Student: The target is troponin C, isoform 1, from Balanus nubilus.

Target sequence: SPDGEYAEETGLEKEQIVVLRRAFDSFDRDKKGYISPETVSDILRMMGIKVSSTSFKQIIEEIDEDGSGQIEFSEFLQLAAKFLIEEDEEAMMKELKEAFRLYDKEGNGYITTQTLKEILHELDARLTAEELVGIIEEIDEDGSGTVDFDEFMAMMTG

Starting minibinder: MNFSRKTRRVLDKLRRPIKIKRNIRRLFILLKFIRFVLKAGGDEELIREVDEVREELEDFYENGTPEEAEEVFARIFRKLRRRLA

Predicted complex (target, then binder):
Amino acid sequence: SPDGEYAEETGLEKEQIVVLRRAFDSFDRDKKGYISPETVSDILRMMGIKVSSTSFKQIIEEIDEDGSGQIEFSEFLQLAAKFLIEEDEEAMMKELKEAFRLYDKEGNGYITTQTLKEILHELDARLTAEELVGIIEEIDEDGSGTVDFDEFMAMMTG
Amino acid sequence: MNFSRKTRRVLDKLRRPIKIKRNIRRLFILLKFIRFVLKAGGDEELIREVDEVREELEDFYENGTPEEAEEVFARIFRKLRRRLA
Repeated sequence: SPDGEYAEETGLEKEQIVVLRRAFDSFDRDKKGYISPETVSDILRMMGIKVSSTSFKQIIEEIDEDGSGQIEFSEFLQLAAKFLIEEDEEAMMKELKEAFRLYDKEGNGYITTQTLKEILHELDARLTAEELVGIIEEIDEDGSGTVDFDEFMAMMTG
Repeated sequence: MNFSRKTRRVLDKLRRPIKIKRNIRRLFILLKFIRFVLKAGGDEELIREVDEVREELEDFYENGTPEEAEEVFARIFRKLRRRLA
């Protein structure tokens, strides 16, 4: 379906696409099939999406290749997806940094595998010491005894 | 990263609070979209109902537990579907 194709292309959920279509249609009253870049900016601002003027202009130049000033629905979705995905990634990165700091109390830049064992055992008290060792060996493939932030992020987002 | 089934299950527990916060944020964004559409249509009664749902979500974000997440999200989506159908 068209919405299924948009979801694959943009990374947006189908429910988000439905809402974005209604927003687009409410501003495209004459059913021209397009809205202006200024209208797109207004819609995004009203939705609370942070839009820097520099980033917005660069993206508009990228999607409005002919410079027509005519943003079609598919192009509106691409723009909305870029800002929504960027905001979601920033929030997730902040949350991962906060979680990492909670476990790396000394500020060493890593979590020890012993600390990680304790965390995992607290989450699932049925785990035996042998099972915990096996899980840690999968996470700490090189046997360093530590998990830095990059490794932590990979473990948490994989 | 091809973790074993057991390791994936344990890691999913570790990941769950972050996934819940992500889902809450996506719901807040969805509610903003819905509120925008309702405001453009002048439907002040539905706007108030959306605001009540937003307040419920805020309370869950501040005071809820991960175990409550599925039930709360299902309740919120059911309210939204009923009101916007």

All structures and binding outcomes here are computed rather than measured.

How does the mutant with L11F and I34D fare?

Tutor: It is predicted to be neutral, so the starting design stays. In binder helix 1, F11 keeps leucine's contact with target M155 and adds I139, while D34 gives up a marginal contact with target V19.

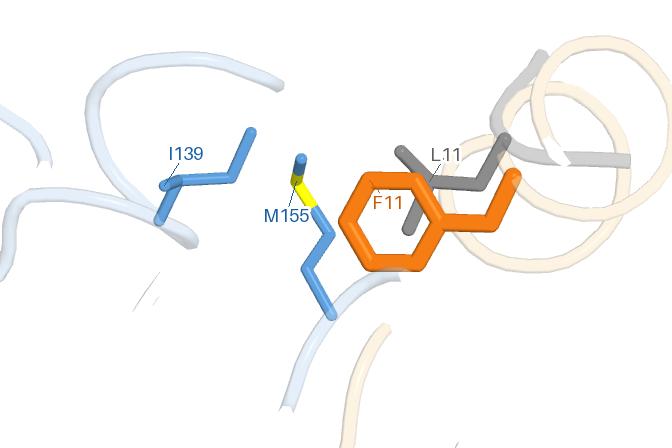
L11F beside target I139 and M155, with the old side chain gray, the new one orange and target residues blue. Each close-up shows one of several predicted models, with close polar atoms joined by dashes; the description keeps to bonds found in a majority of the models.

Student: What about A40L, farther along helix 1?

Tutor: The ranking hardly moves, and the edit is dropped. Alanine makes no lasting contact, and the longer leucine only grazes target S26.

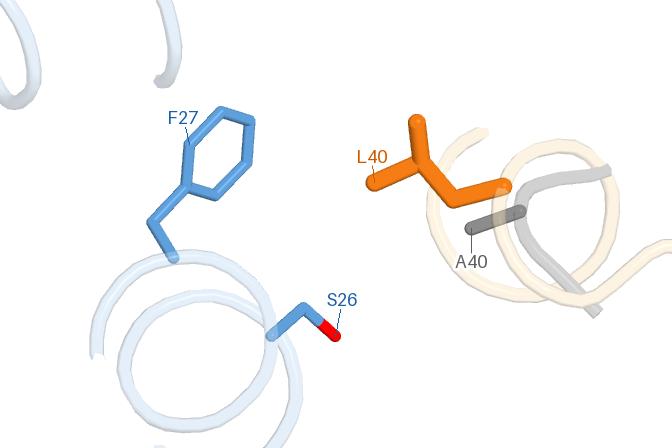
A40L with target S26 and F27.

Student: And F33H, in the same helix?

Tutor: It is predicted to improve binding greatly, giving the best design so far. Phenylalanine lies against target V19, L20 and M47. Histidine nestles against target M47 and I49 and hydrogen-bonds to Q16 and the M47 backbone. This site appears to suit a ring that can also satisfy polar partners.

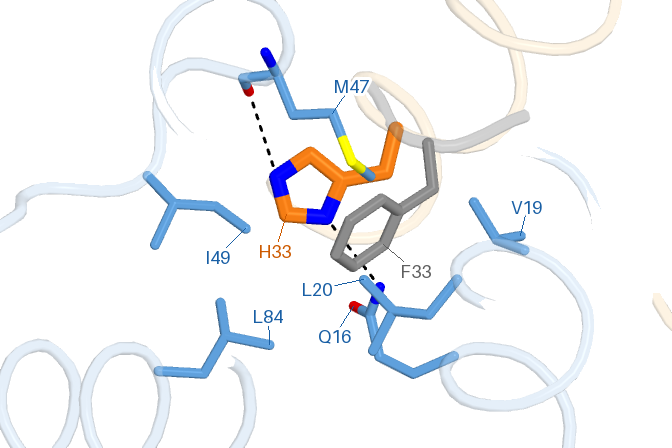
F33H with target Q16, V19, L20, M47 and I49.

Student: What does L84H do in binder helix 3?

Tutor: This mutant ranks far lower, so leucine stays. Leucine rests on target E15, V18 and V19, and its backbone hydrogen-bonds to target R22. Histidine holds none of these contacts and the binder shifts, suggesting that a nonpolar anchor is lost.

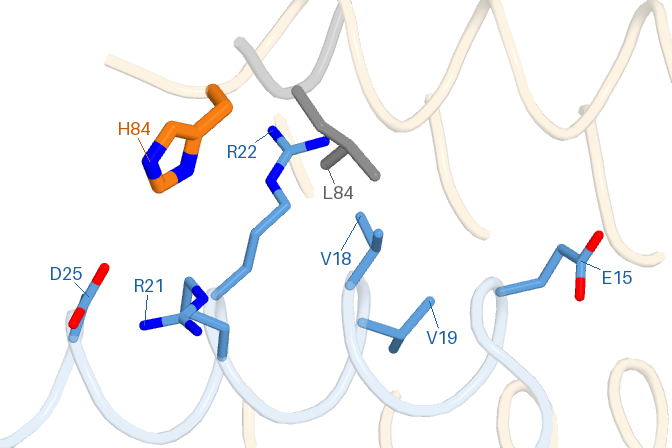
Binder L84H with target E15, V18, V19 and R22.

Student: How about V10Q with R22K, in binder helix 1?

Tutor: The pair is predicted to be strongly deleterious and is discarded. V10 sits among target L120, L127 and I135; glutamine loses L120 and hydrogen-bonds to D124. K22 preserves the salt bridge to target D88 and the contact with M92. A polar amide in a greasy patch seems the likelier cost, though neither edit is tested alone.

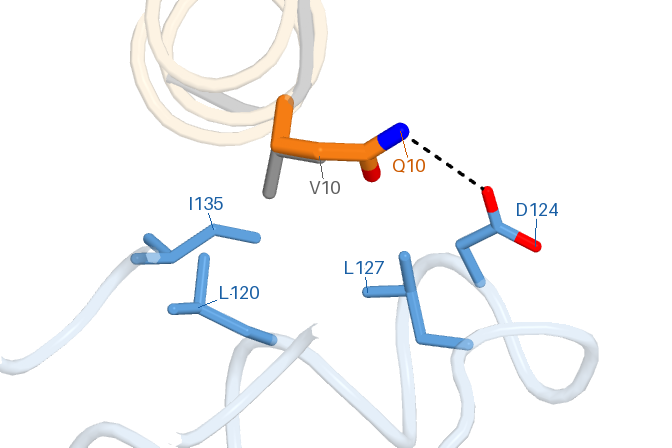
V10Q with target L120, D124, L127 and I135.

Student: And N2S with I34M?

Tutor: Predicted binding is essentially unchanged, and neither is kept. In the binder's opening loop, serine just brushes target E138, where asparagine has no stable partner. Methionine at 34 lies against target V19, as isoleucine does.

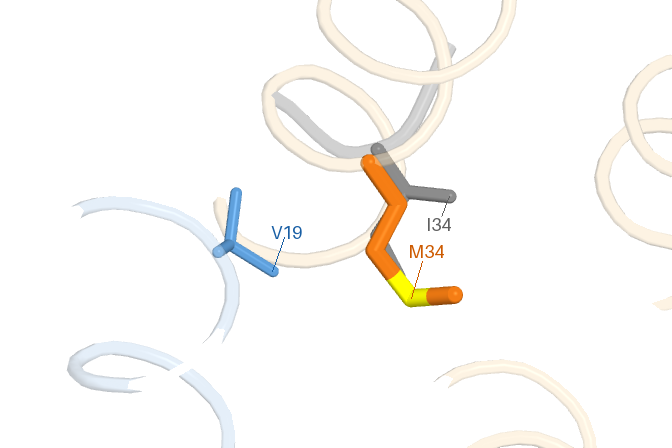
I34M with target V19.

Student: What happens when A40L comes with G41E?

Tutor: The mutant ranks higher and becomes the best design so far. Two idle helix 1 positions now engage: L40 meets target F27, and E41 forms a salt bridge with target R22. The earlier neutral result for A40L points toward the charge pair, but that design lacks H33 and its leucine sits differently, so both edits may contribute.

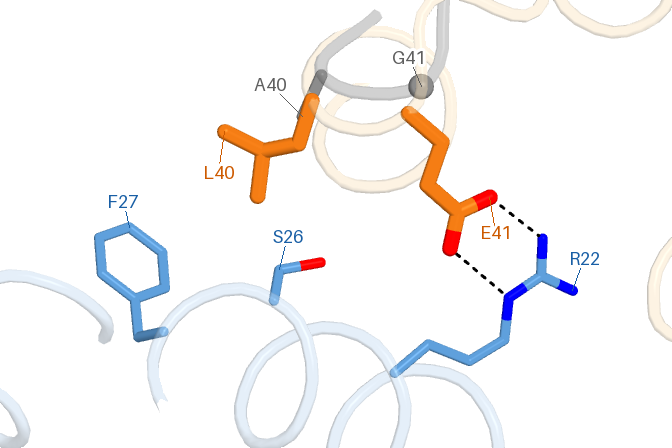
A40L and G41E with target R22, S26 and F27.

Student: What about V37E, a helical turn away?

Tutor: It is predicted to impair binding severely, so valine remains. Valine fits against target V19 and A23. Glutamate gains a salt bridge to target R22 but loses A23, and binder R26 and L30 lose contacts too. A charge pair apparently cannot replace a compact nonpolar fit here.

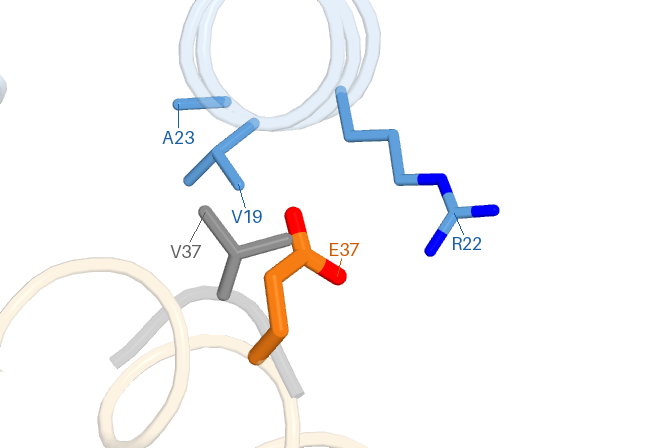
V37E with target V19, R22 and A23.

Student: How do T7N, K13S, K21R and F77R do together?

Tutor: They rank about level with the best design so far and are set aside. N7 keeps threonine's contacts with target I135 and E138 and adds a hydrogen bond to the G134 backbone. S13 loses the salt bridge to target D124, while R21 and R77 trade packing for bridges to target E95 and E13. Gains and losses may cancel.

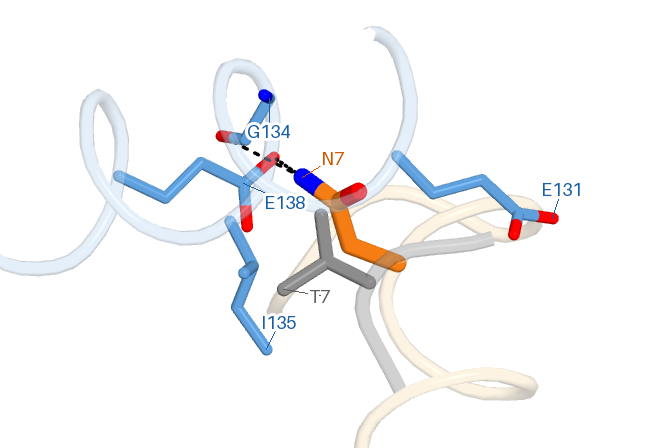
T7N with target G134, I135 and E138.

Student: And T7F with R25V?

Tutor: This pair is predicted to be deleterious and is not kept. F7 reaches target I139 but lacks threonine's hydrogen bond to E138. Midway along helix 1, V25 forfeits arginine's salt bridges to target D88 and E95. Either loss of polar pairing could be responsible.

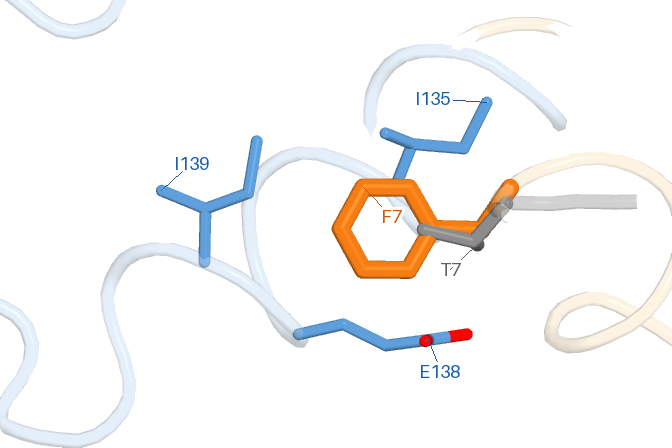
T7F with target I135, E138 and I139.

Student: What about S4N with T7N?

Tutor: The prediction is neutral, so serine and threonine stay. Both asparagines still hydrogen-bond to target E138, although the backbone bond from loop position 4 disappears. Small polar residues seem fairly interchangeable here.

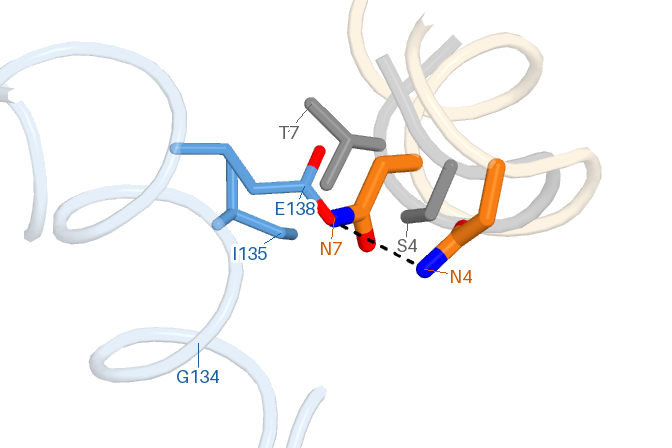
S4N and T7N with target G134, I135 and E138.

Student: How does H33I with L40R compare?

Tutor: It ranks far lower and is discarded. I33 touches target V19 and M47 but cannot make histidine's hydrogen bonds. R40 retains the contact with target F27 and bonds to the S26 backbone. The edits are not separated, but the result fits the earlier preference for histidine over nonpolar phenylalanine.

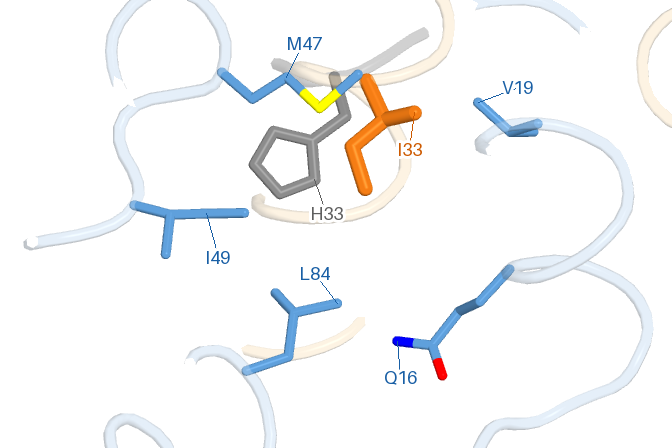
H33I with target Q16, V19, M47 and I49.

Student: What comes of K19F, I34S, F77Y and R83I?

Tutor: Together they are predicted to be beneficial, and all enter the best design so far. In helix 1, F19 settles against target M92, where lysine has no stable partner. In helix 3, Y77 keeps the ring contacts with target E13 and E15 and adds a hydrogen bond to E13. S34 eases away from target V19, and I83 loses a faint contact with target R22. F19 and Y77 are plausible contributors, but neither is isolated.

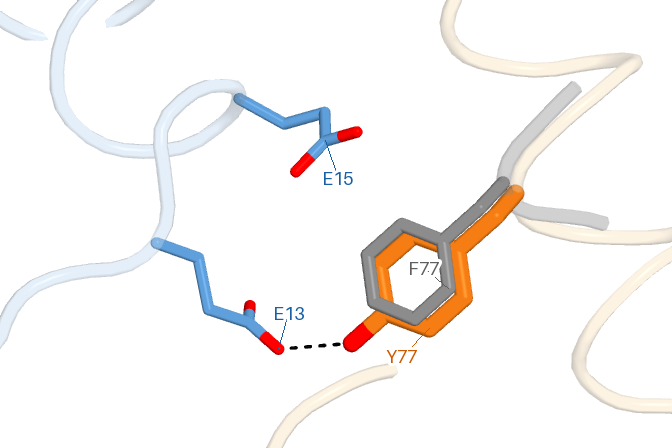
F77Y with target E13 and E15.

Student: And L30S with F36I?

Tutor: These helix 1 edits are predicted to impair binding, so both are dropped. L30 lies along target E15 and Q16, whereas the short serine scarcely reaches Q16. I36 still meets target M46 and M47, but binder L40 loses target F27 and Y77 loses its hydrogen bond. Reduced bulk at either edited position may loosen the fit.

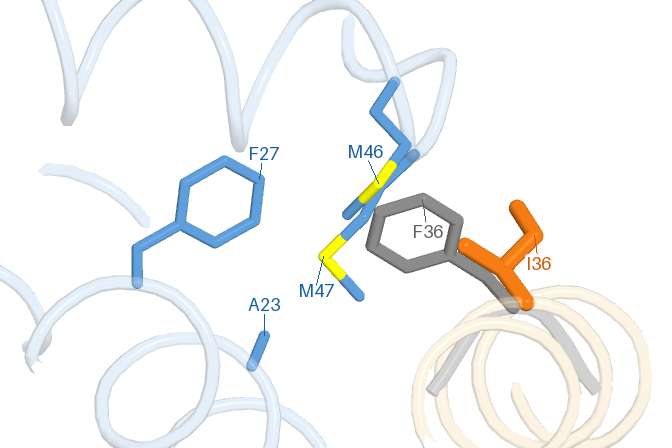
F36I with target F27, M46 and M47.

Student: What about F3M, K13N, I18M and K32M?

Tutor: The mutant ranks about the same and is not carried forward. M3 keeps target I139 but loses E138, and N13 gives up the bridge to target D124. M18 adds target M156 to its contacts with M92 and L96, while position 32 stays peripheral. Flexible methionine seems a workable substitute at these sites.

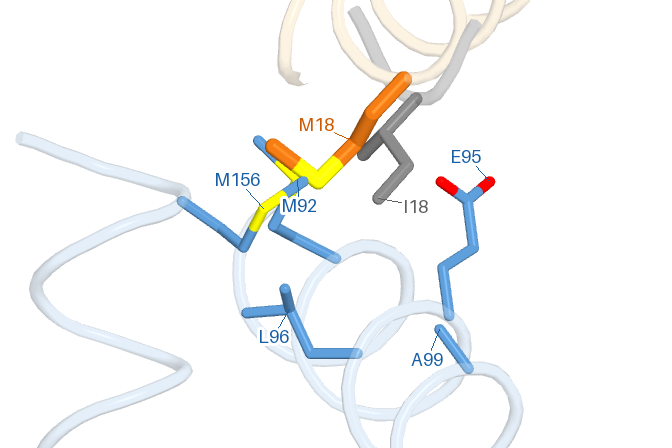
I18M with target M92, L96 and M156.

Student: And K6S with L38M?

Tutor: They are predicted to be neutral, and neither is adopted. In helix 1, S6 loses lysine's salt bridge to target E131, while M38 turns a glancing contact with target R22 into a fuller one. That bridge may be dispensable, or its loss offset.

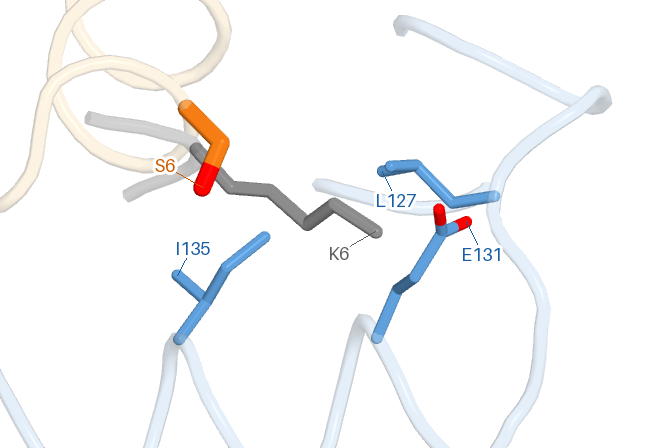
K6S with target L127, E131 and I135.

Student: Which design is best overall?

Tutor: The one carrying K19F, F33H, I34S, A40L, G41E, F77Y and R83I. It ranks far higher than the start, and its interface is predicted with confidence.

Final sequence: MNFSRKTRRVLDKLRRPIFIKRNIRRLFILLKHSRFVLKLEGDEELIREVDEVREELEDFYENGTPEEAEEVFARIYRKLRRILA

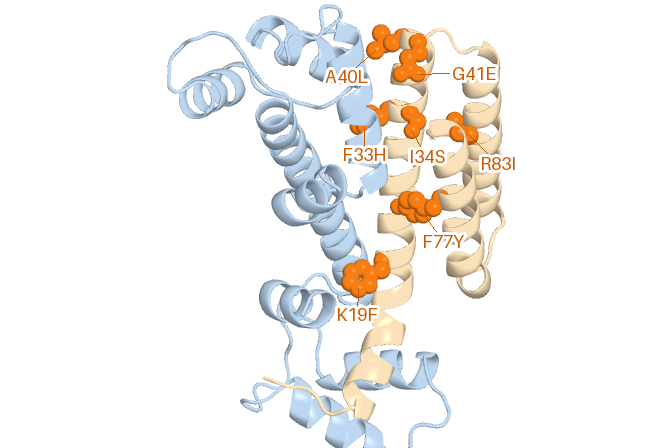
The final complex, with the target pale blue, the binder pale orange and side chains that differ from the start as orange spheres.

Student: So what does this target want from a binder?

Tutor: The predictions favor a long helix mixing nonpolar packing with well-placed polar groups, supported by helix 3. Single edits give the clearest evidence: histidine at binder position 33 for target Q16 and the M47 backbone, compact valine at 37 for target V19 and A23, and leucine at 84 against target V19.

Combined edits suggest, less firmly, nonpolar V10 for the patch around target L127, bulky L30 and F36, a small polar residue at 7 for target E138, and R25 near target E95. They also favor L40 and E41 facing target F27 and R22, and F19 and Y77 facing target M92 and E13. Binder positions 6, 13 and 34 look tolerant.

The predictions disfavor glutamate at 37, histidine at 84 and the nonpolar residues tried at 33, and probably a polar residue at 10. An added salt bridge or hydrogen bond does not ensure better predicted binding when existing packing is lost.